The target is anthocyanin 5-aromatic acyltransferase from the NPAAA clade, possibly a single domain of it: MASSSNIKIHEHIKVVPPSSNQTTSISLTFFDIFWLRFHPIEYILFYTLPNSQSDTSFFFQTIVPNLKSSLSLTLQHFLPLAGNIVWDFESQNPKIQYTPNDGVSLLIAESDLDFNHVIENSPKEAYLSRSFIPHLKSTNSFASIISLQITLFPKRGFSIGISTHHAVLDGKSVGIN

The starting design is a 63-residue minibinder: MEAVEIIFMRSPDGDYIIEFKNNKNKLFFVVKDGKIYRVKKDGEEVEVARLEGDEVIEIKKLD

Folding the sequences together gives this model.
Amino acid sequence: MASSSNIKIHEHIKVVPPSSNQTTSISLTFFDIFWLRFHPIEYILFYTLPNSQSDTSFFFQTIVPNLKSSLSLTLQHFLPLAGNIVWDFESQNPKIQYTPNDGVSLLIAESDLDFNHVIENSPKEAYLSRSFIPHLKSTNSFASIISLQITLFPKRGFSIGISTHHAVLDGKSVGIN
Amino acid sequence: MEAVEIIFMRSPDGDYIIEFKNNKNKLFFVVKDGKIYRVKKDGEEVEVARLEGDEVIEIKKLD
């Protein structure tokens, strides 16, 4: 069995904006729809932790809660980001829709791979780093806009992986909320 | 705290692009036809690895 023993999943969280009671919808333009057919943009930042902050308890007790809080506050200012792309098959006009209790997926994981090796500039390690990027959930009528994964490398550092659709990253929804 | 950044994209032509950046280097790789190429500043593509199933086989003495 080809195991993914390099990645341990600790928790899968939905991070919600602090408060909103109302559904919000944003229509997508033809260019937005065109770009949705492309692969999402995937992005990883690797952070080396100093020795004083490198233990597992600091990651779970400080880094993760701080990321949750920062993300939640960011979503308050960019509410459609917490929503989803919704397809009405008959209309063929997808839209970004936020409904109350929508939020962003945050996956909290741990890797036993050698962090210093992972952050080398080799083509092999760059290509294999895709395992630290979360997948965006998608069906025929529904797609998540953005998903995050934070991965601990014990005693060394952590990574933040982000997957997002191109149309939302270009800020085409700026100024609607 | 030091950061390493990797970005994965697809071009409009469908090529898979990897941008690797740290404090010292900014490198571009293109994945196509089961191979990984490093893209030099002049646009020349140099094969540096190939894909075999789930494995990546690197070519020694990259660049």

All structures and binding changes here are computer predictions, not laboratory measurements.

The first variant puts tryptophan in place of Phe20, on the binder's second strand, and predicted affinity is far higher. Both rings rest against the target's Glu120 and Asn121, but tryptophan trades a contact with Ile119 for a hydrogen bond to the Glu120 backbone. Its larger ring and NH group may suit this polar loop. Although binder Glu2 loses a backbone bond to target Thr48, Trp20 is carried forward.

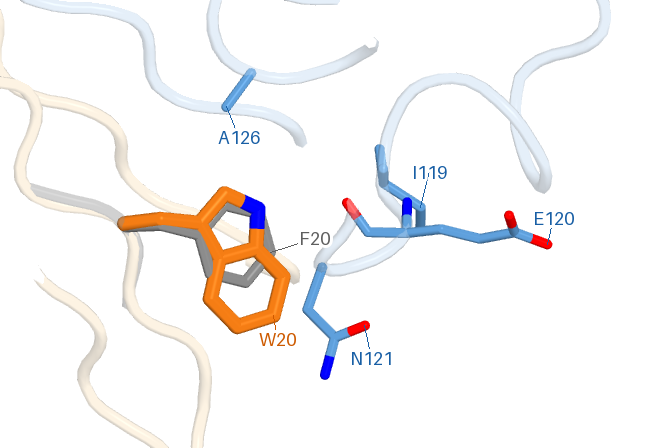
Tryptophan (orange) in place of Phe20 (gray), with target residues Ile119, Glu120, Asn121 and Ala126 in blue. These views use one predicted model apiece and draw its polar contacts as dashes; a bond that most other predictions lack is treated as absent in the text.

With alanine in place of Leu51 and valine in place of Glu58, computed binding falls far below that of the best design so far. Leu51 lay against target Tyr127, while Glu58 hydrogen-bonded to Ser122 and the Lys124 backbone. The new side chains probably cannot do these jobs, but the variant cannot be placed reliably on the target, so its contacts are unknown.

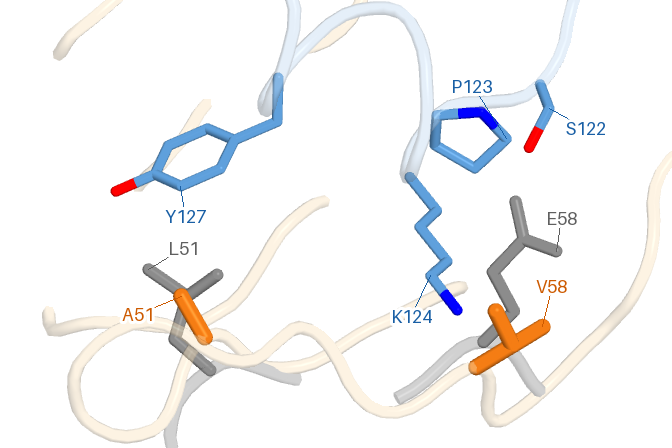
Alanine in place of Leu51 and valine in place of Glu58, with target Ser122, Lys124 and Tyr127.

Arginine in place of Val4, together with phenylalanine in place of Glu58, is predicted to bind much worse. No trustworthy complex emerges. Val4 sat against the target's Phe46 and Ile119, a greasy setting for a charge, and phenylalanine cannot make glutamate's hydrogen bonds, so either substitution could be responsible.

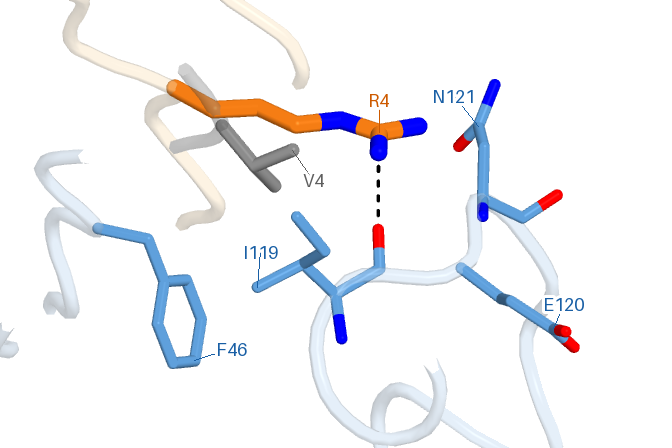
Arginine in place of Val4, with target Phe46 and Ile119.

Next come isoleucine in place of Glu2 and tyrosine in place of Leu27, which are predicted to boost binding. Ile2 keeps the contact with target Tyr47 and may be a better hydrophobic partner for that ring, whereas Tyr27 only grazes Asn121, which leucine pressed against. Binder Met1 gains a hydrogen bond to target Thr48, and Trp20 reaches Ala126 while losing its bond to Glu120. The credit cannot be divided, and both substitutions are kept.

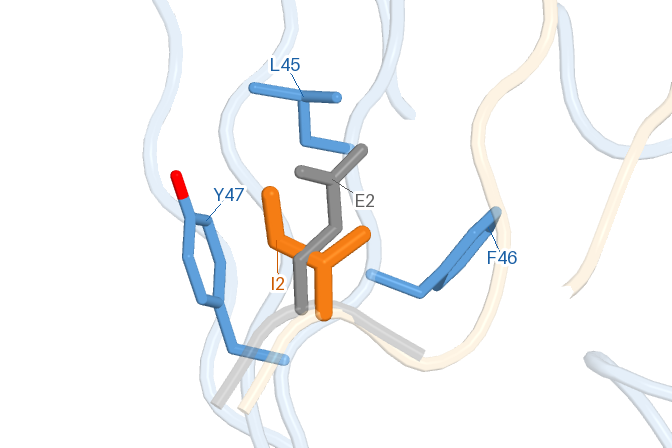
Isoleucine in place of Glu2, with target Leu45, Phe46 and Tyr47.

Predicted affinity is lower with alanine in place of Val4 and glycine in place of Lys61. Ala4 retains its backbone bond and contact with target Phe46 but no longer reaches Ile119. Position 61 has no lasting contact either way, yet its neighbor Leu62 comes away from target Asn121, Ser122 and Pro123. An underfilled hydrophobic patch and a floppier tail are both plausible causes.

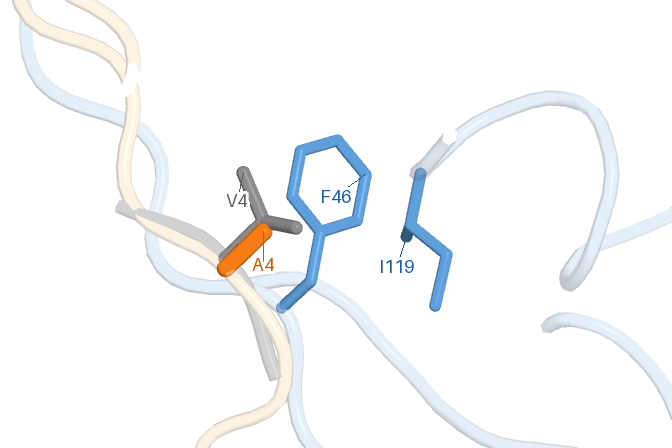
Alanine in place of Val4, with target Phe46 and Ile119.

Tyrosine in place of Phe8 and lysine in place of Tyr16 are expected to enhance affinity. Tyr8 stays against target Glu42, Arg130 and Ile133 and adds hydrogen bonds to the backbone of Ala126 and Arg130. Lys16 gives up the old tyrosine's bond to Glu42 and contact with Arg130, and merely brushes Tyr127. Binder Ile18 and Phe29 also settle onto Ala126. The new hydroxyl at position 8 may anchor the target's helix, though this pair does not isolate its effect. Both substitutions join the best design so far.

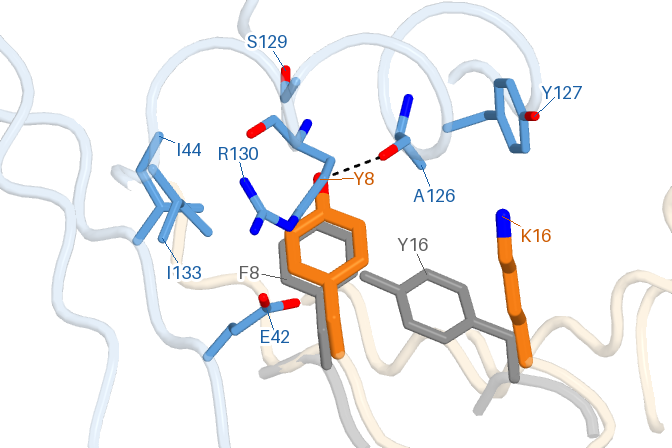
Tyrosine in place of Phe8 and lysine in place of Tyr16, with target Glu42, Ala126, Tyr127 and Arg130.

Computed binding goes down with leucine in place of Ile2 and valine in place of Trp20. Leu2 touches target Leu45 as well as Tyr47, but Val20 loses Glu120 and Asn121 and hardly reaches Ala126. Removing the broad ring probably costs more than is recovered elsewhere, even with a new hydrogen bond from binder Asn22 to Asn121.

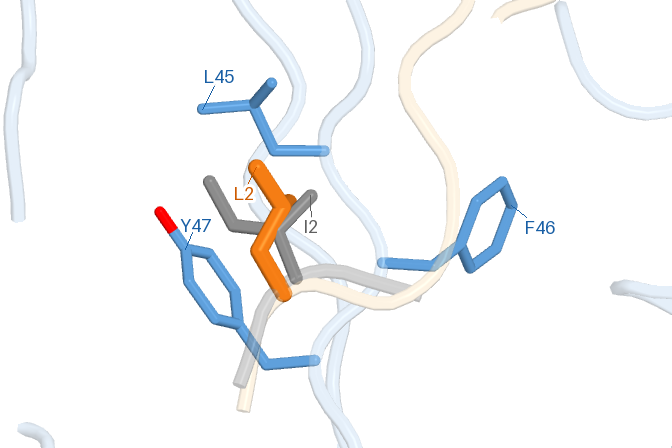
Leucine in place of Ile2, with target Leu45, Phe46 and Tyr47.

A variant with leucine in place of Ala3 and phenylalanine in place of Val4 is predicted to bind far worse. Both original residues made backbone bonds to target Phe46, pairing the binder's first strand with a target strand. Extra bulk might disrupt that pairing, but there is no dependable structure in which to check.

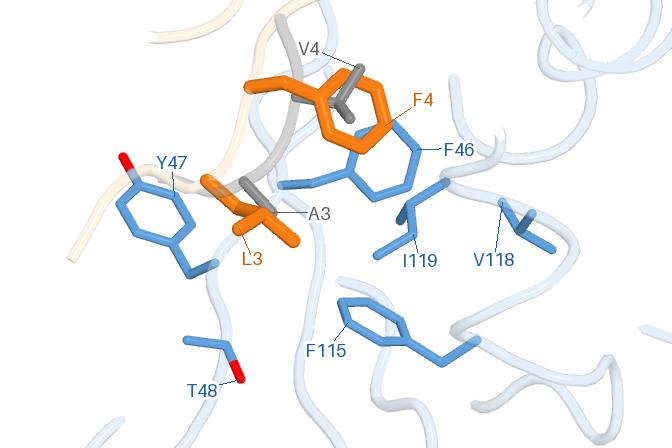
Leucine in place of Ala3 and phenylalanine in place of Val4, with target Phe46, Thr48, Phe115 and Ile119.

Phenylalanine in place of Tyr8, combined with glutamate in place of Lys60, is expected to reduce affinity. The hydrogen bonds to target Ala126 and Arg130 disappear, and binder Ile18, Trp20 and Phe29 all lose touch with Ala126. Lys60 only skimmed target Pro123 and Glu60 finds no regular partner, so the missing hydroxyl seems the likelier cause.

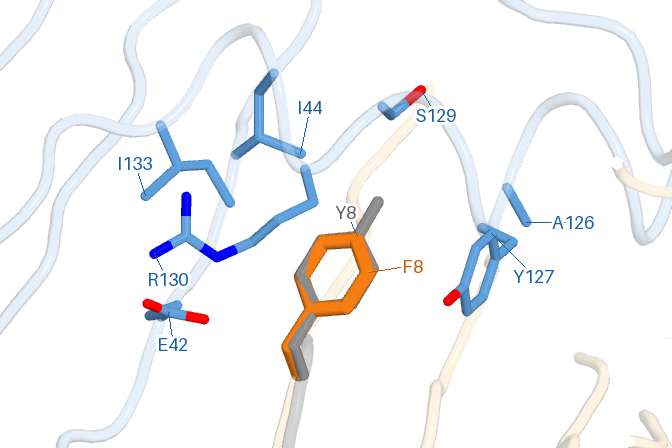
Phenylalanine in place of Tyr8, with target Glu42, Ala126, Arg130 and Ile133.

With glutamate in place of Ala3 and histidine in place of Glu58, predicted affinity is much lower. Glu3 adds a hydrogen bond to target Thr48 but brings a charge beside hydrophobic Ile119. His58 bonds to Lys124 and Glu125, replacing glutamate's bonds to Ser122 and the Lys124 backbone. A carboxylate suits the exposed backbone NH groups at the start of a helix, so the new bonds may be a poor exchange.

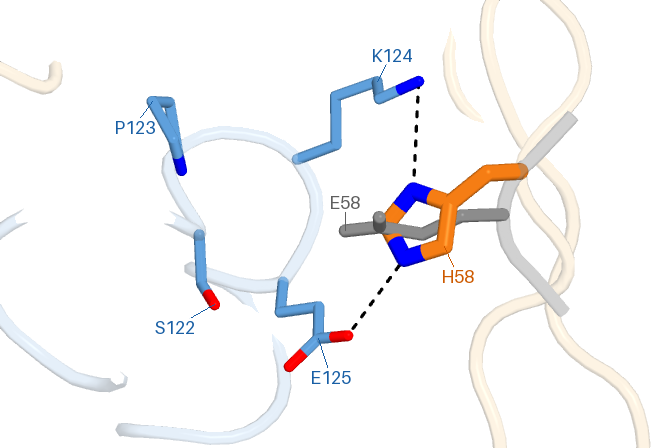
Histidine in place of Glu58, with target Ser122, Lys124 and Glu125.

Valine in place of Ile7 leaves computed binding about the same. Either side chain rests on target Tyr43, suggesting that isoleucine's extra carbon adds little at this point on the first strand. The best design so far keeps Ile7.

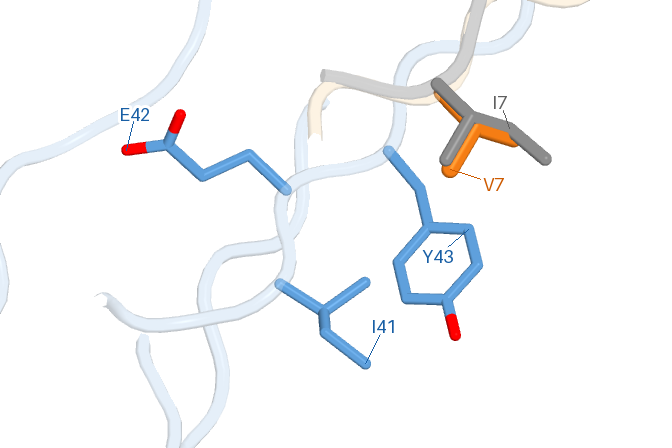
Valine in place of Ile7, with target Ile41, Glu42 and Tyr43.

Leucine in place of Met1 and phenylalanine in place of Tyr8 are predicted to diminish binding. Leu1 preserves the backbone pairing with target Thr48 but loses a further hydrogen bond to it. Phe8 picks up Ile44 and Ser129, yet again lacks the bonds to Ala126 and Arg130. This strengthens the case for the hydroxyl, although neither reversal tests it alone.

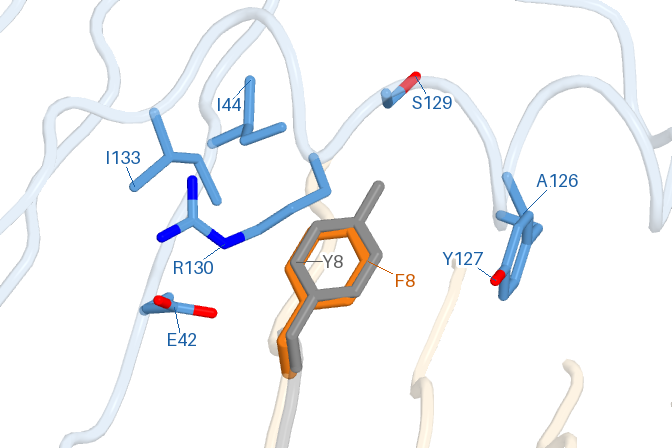
Phenylalanine in place of Tyr8, with target Ile44, Ala126, Ser129 and Arg130.

Computed binding drops sharply with arginine in place of Tyr27 and aspartate in place of Ala49. The old residues made only glancing contact with target Asn121 and Pro123, and the new ones make none consistently. The binder shifts, however, separating its Phe29, Ile36 and Val56 from target Ala126, Tyr127 and Lys124, respectively. The local contacts do not explain why it moves.

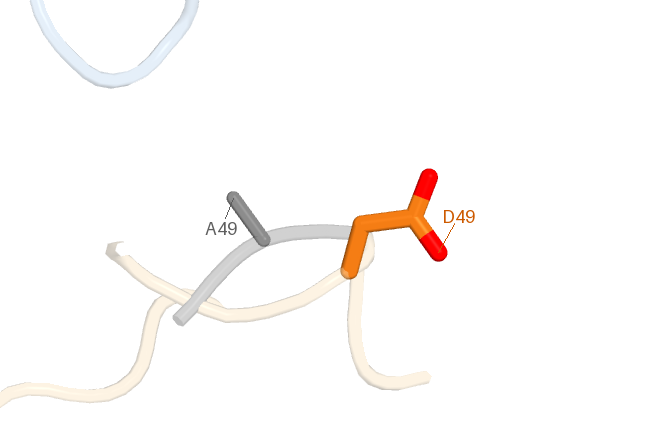
Aspartate in place of Ala49, with the old binder overlaid on the new pose and no target residue near enough to draw.

Valine in place of Ile18 and phenylalanine in place of Trp20 shrink two side chains on the second strand, and predicted affinity is far lower. Ile18 lay against target Ala126 and Tyr127, whereas valine scarcely meets Ala126. Phe20 holds Glu120 and Asn121 but loses Ala126. Thinner packing against the helix is a likely cause, and binder Lys16 also ends up near the like charge of target Arg130.

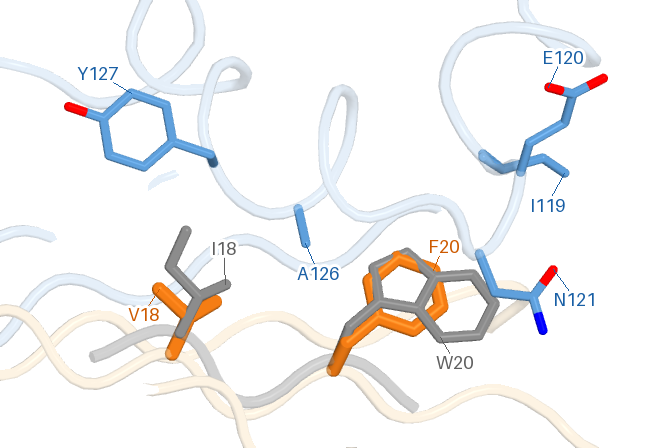
Valine in place of Ile18 and phenylalanine in place of Trp20, with target Glu120, Asn121, Ala126 and Tyr127.

Pairing leucine in place of Ala3 with aspartate in place of Val56 is expected to reduce affinity greatly. Leu3 keeps its backbone bond and gains contacts with target Thr48 and Phe115. Asp56, though, abandons the patch of Lys124, Tyr127 and Leu128 that valine covered. A short, charged side chain is probably a poor match for that largely nonpolar surface.

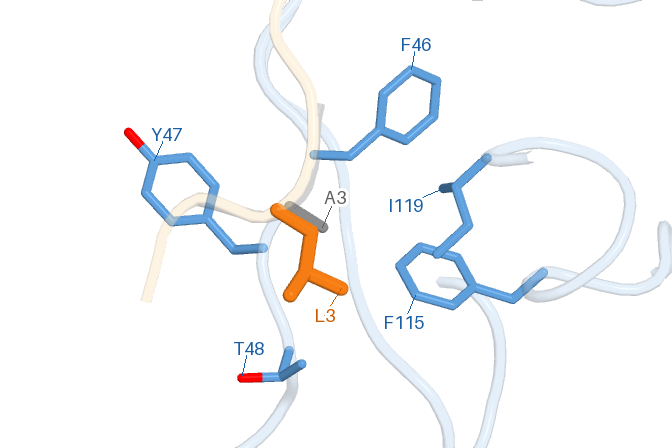
Leucine in place of Ala3, with target Phe46, Thr48 and Phe115.

Tryptophan in place of Glu58, on its own, is predicted to bind far worse. The ring lies against target Pro123 and Lys124, but the hydrogen bonds to Ser122 and the Lys124 backbone are gone. Binder Tyr8 also loses its bond to Arg130, and Trp20 and Phe29 leave Ala126. Bulk apparently cannot stand in for glutamate's polar grip.

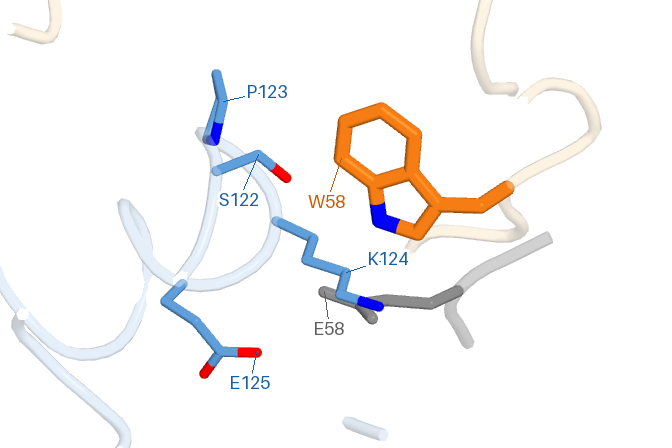
Tryptophan in place of Glu58, with target Ser122, Pro123 and Lys124.

With isoleucine in place of Val48 and glutamate in place of Leu51, both on the fifth strand, computed binding goes down steeply. Ile48 touches target Pro123 as valine did, and Glu51 stays on Tyr127 and even adds a hydrogen bond. Elsewhere, binder Ile18 and Phe29 lose Ala126, and Tyr8 loses its bond to Arg130. The cost of partly burying a charge may outweigh the new bond.

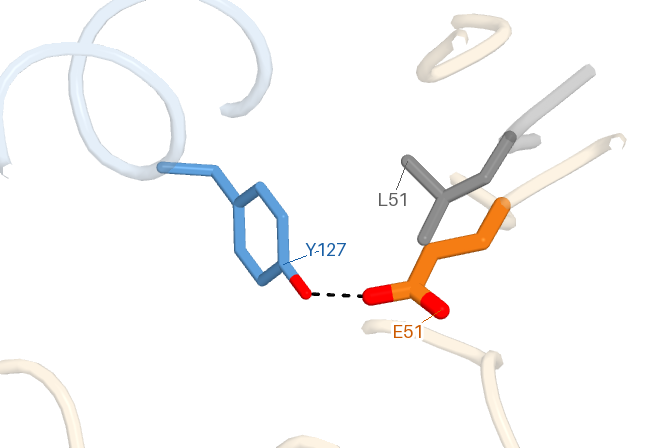
Glutamate in place of Leu51, with target Tyr127.

Tyrosine in place of Ile2 and phenylalanine in place of Val4 are predicted to diminish binding severely. The old residues met target Tyr47, Phe46 and Ile119, while the variant has no well-defined position on the target. Both variants carrying Phe4 end this way, which suggests that the ring is too large for the site.

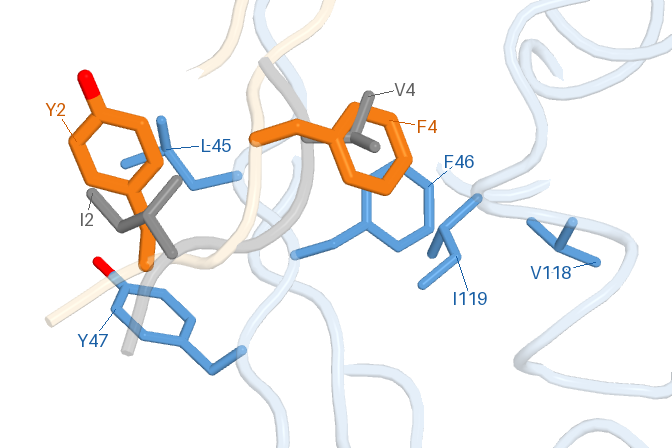
Tyrosine in place of Ile2 and phenylalanine in place of Val4, with target Phe46, Tyr47 and Ile119.

The best design overall carries Ile2, Tyr8, Lys16, Trp20 and Tyr27, has a confidently modelled interface, and is predicted to bind far better than the start: MIAVEIIYMRSPDGDKIIEWKNNKNKYFFVVKDGKIYRVKKDGEEVEVARLEGDEVIEIKKLD

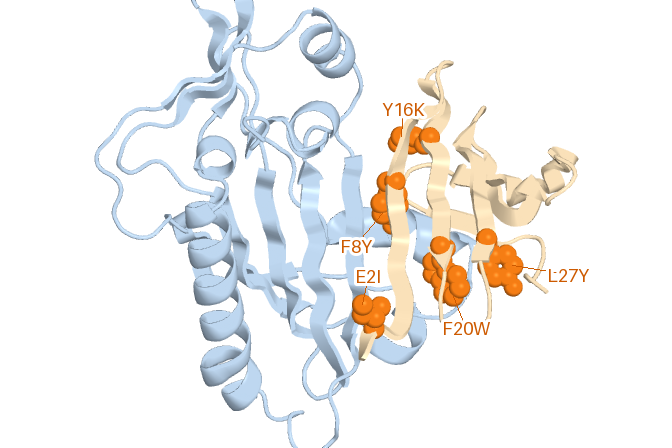
The final complex, with the target pale blue, the binder pale orange and the side chains that differ from the start as orange spheres.

The predictions favor a binder whose first strand pairs, backbone to backbone, with the target from Glu42 to Thr48. Along that strand they favor valine at position 4, against Phe46 and Ile119, and tyrosine at position 8, where it can bond to the backbone of Ala126 and Arg130. Isoleucine suits position 2, and position 7 accepts isoleucine or valine.

Against the target's loop and helix from Glu120 to Arg130, they favor tryptophan at binder position 20, the only gain traced to a single substitution, and glutamate at 58 to hold Ser122 and Lys124. Hydrophobic Ile18, Leu51 and Val56 should cover target Tyr127. Lys16 and Tyr27 arrived with other substitutions and have no demonstrated value of their own.

Although much of the evidence comes from paired substitutions, the predictions argue against replacing Glu58, shrinking positions 18 or 20, putting acidic residues at 51 or 56, and making position 4 smaller, bulky or charged. Even apparently peripheral positions such as 27 and 49 may not tolerate new charges.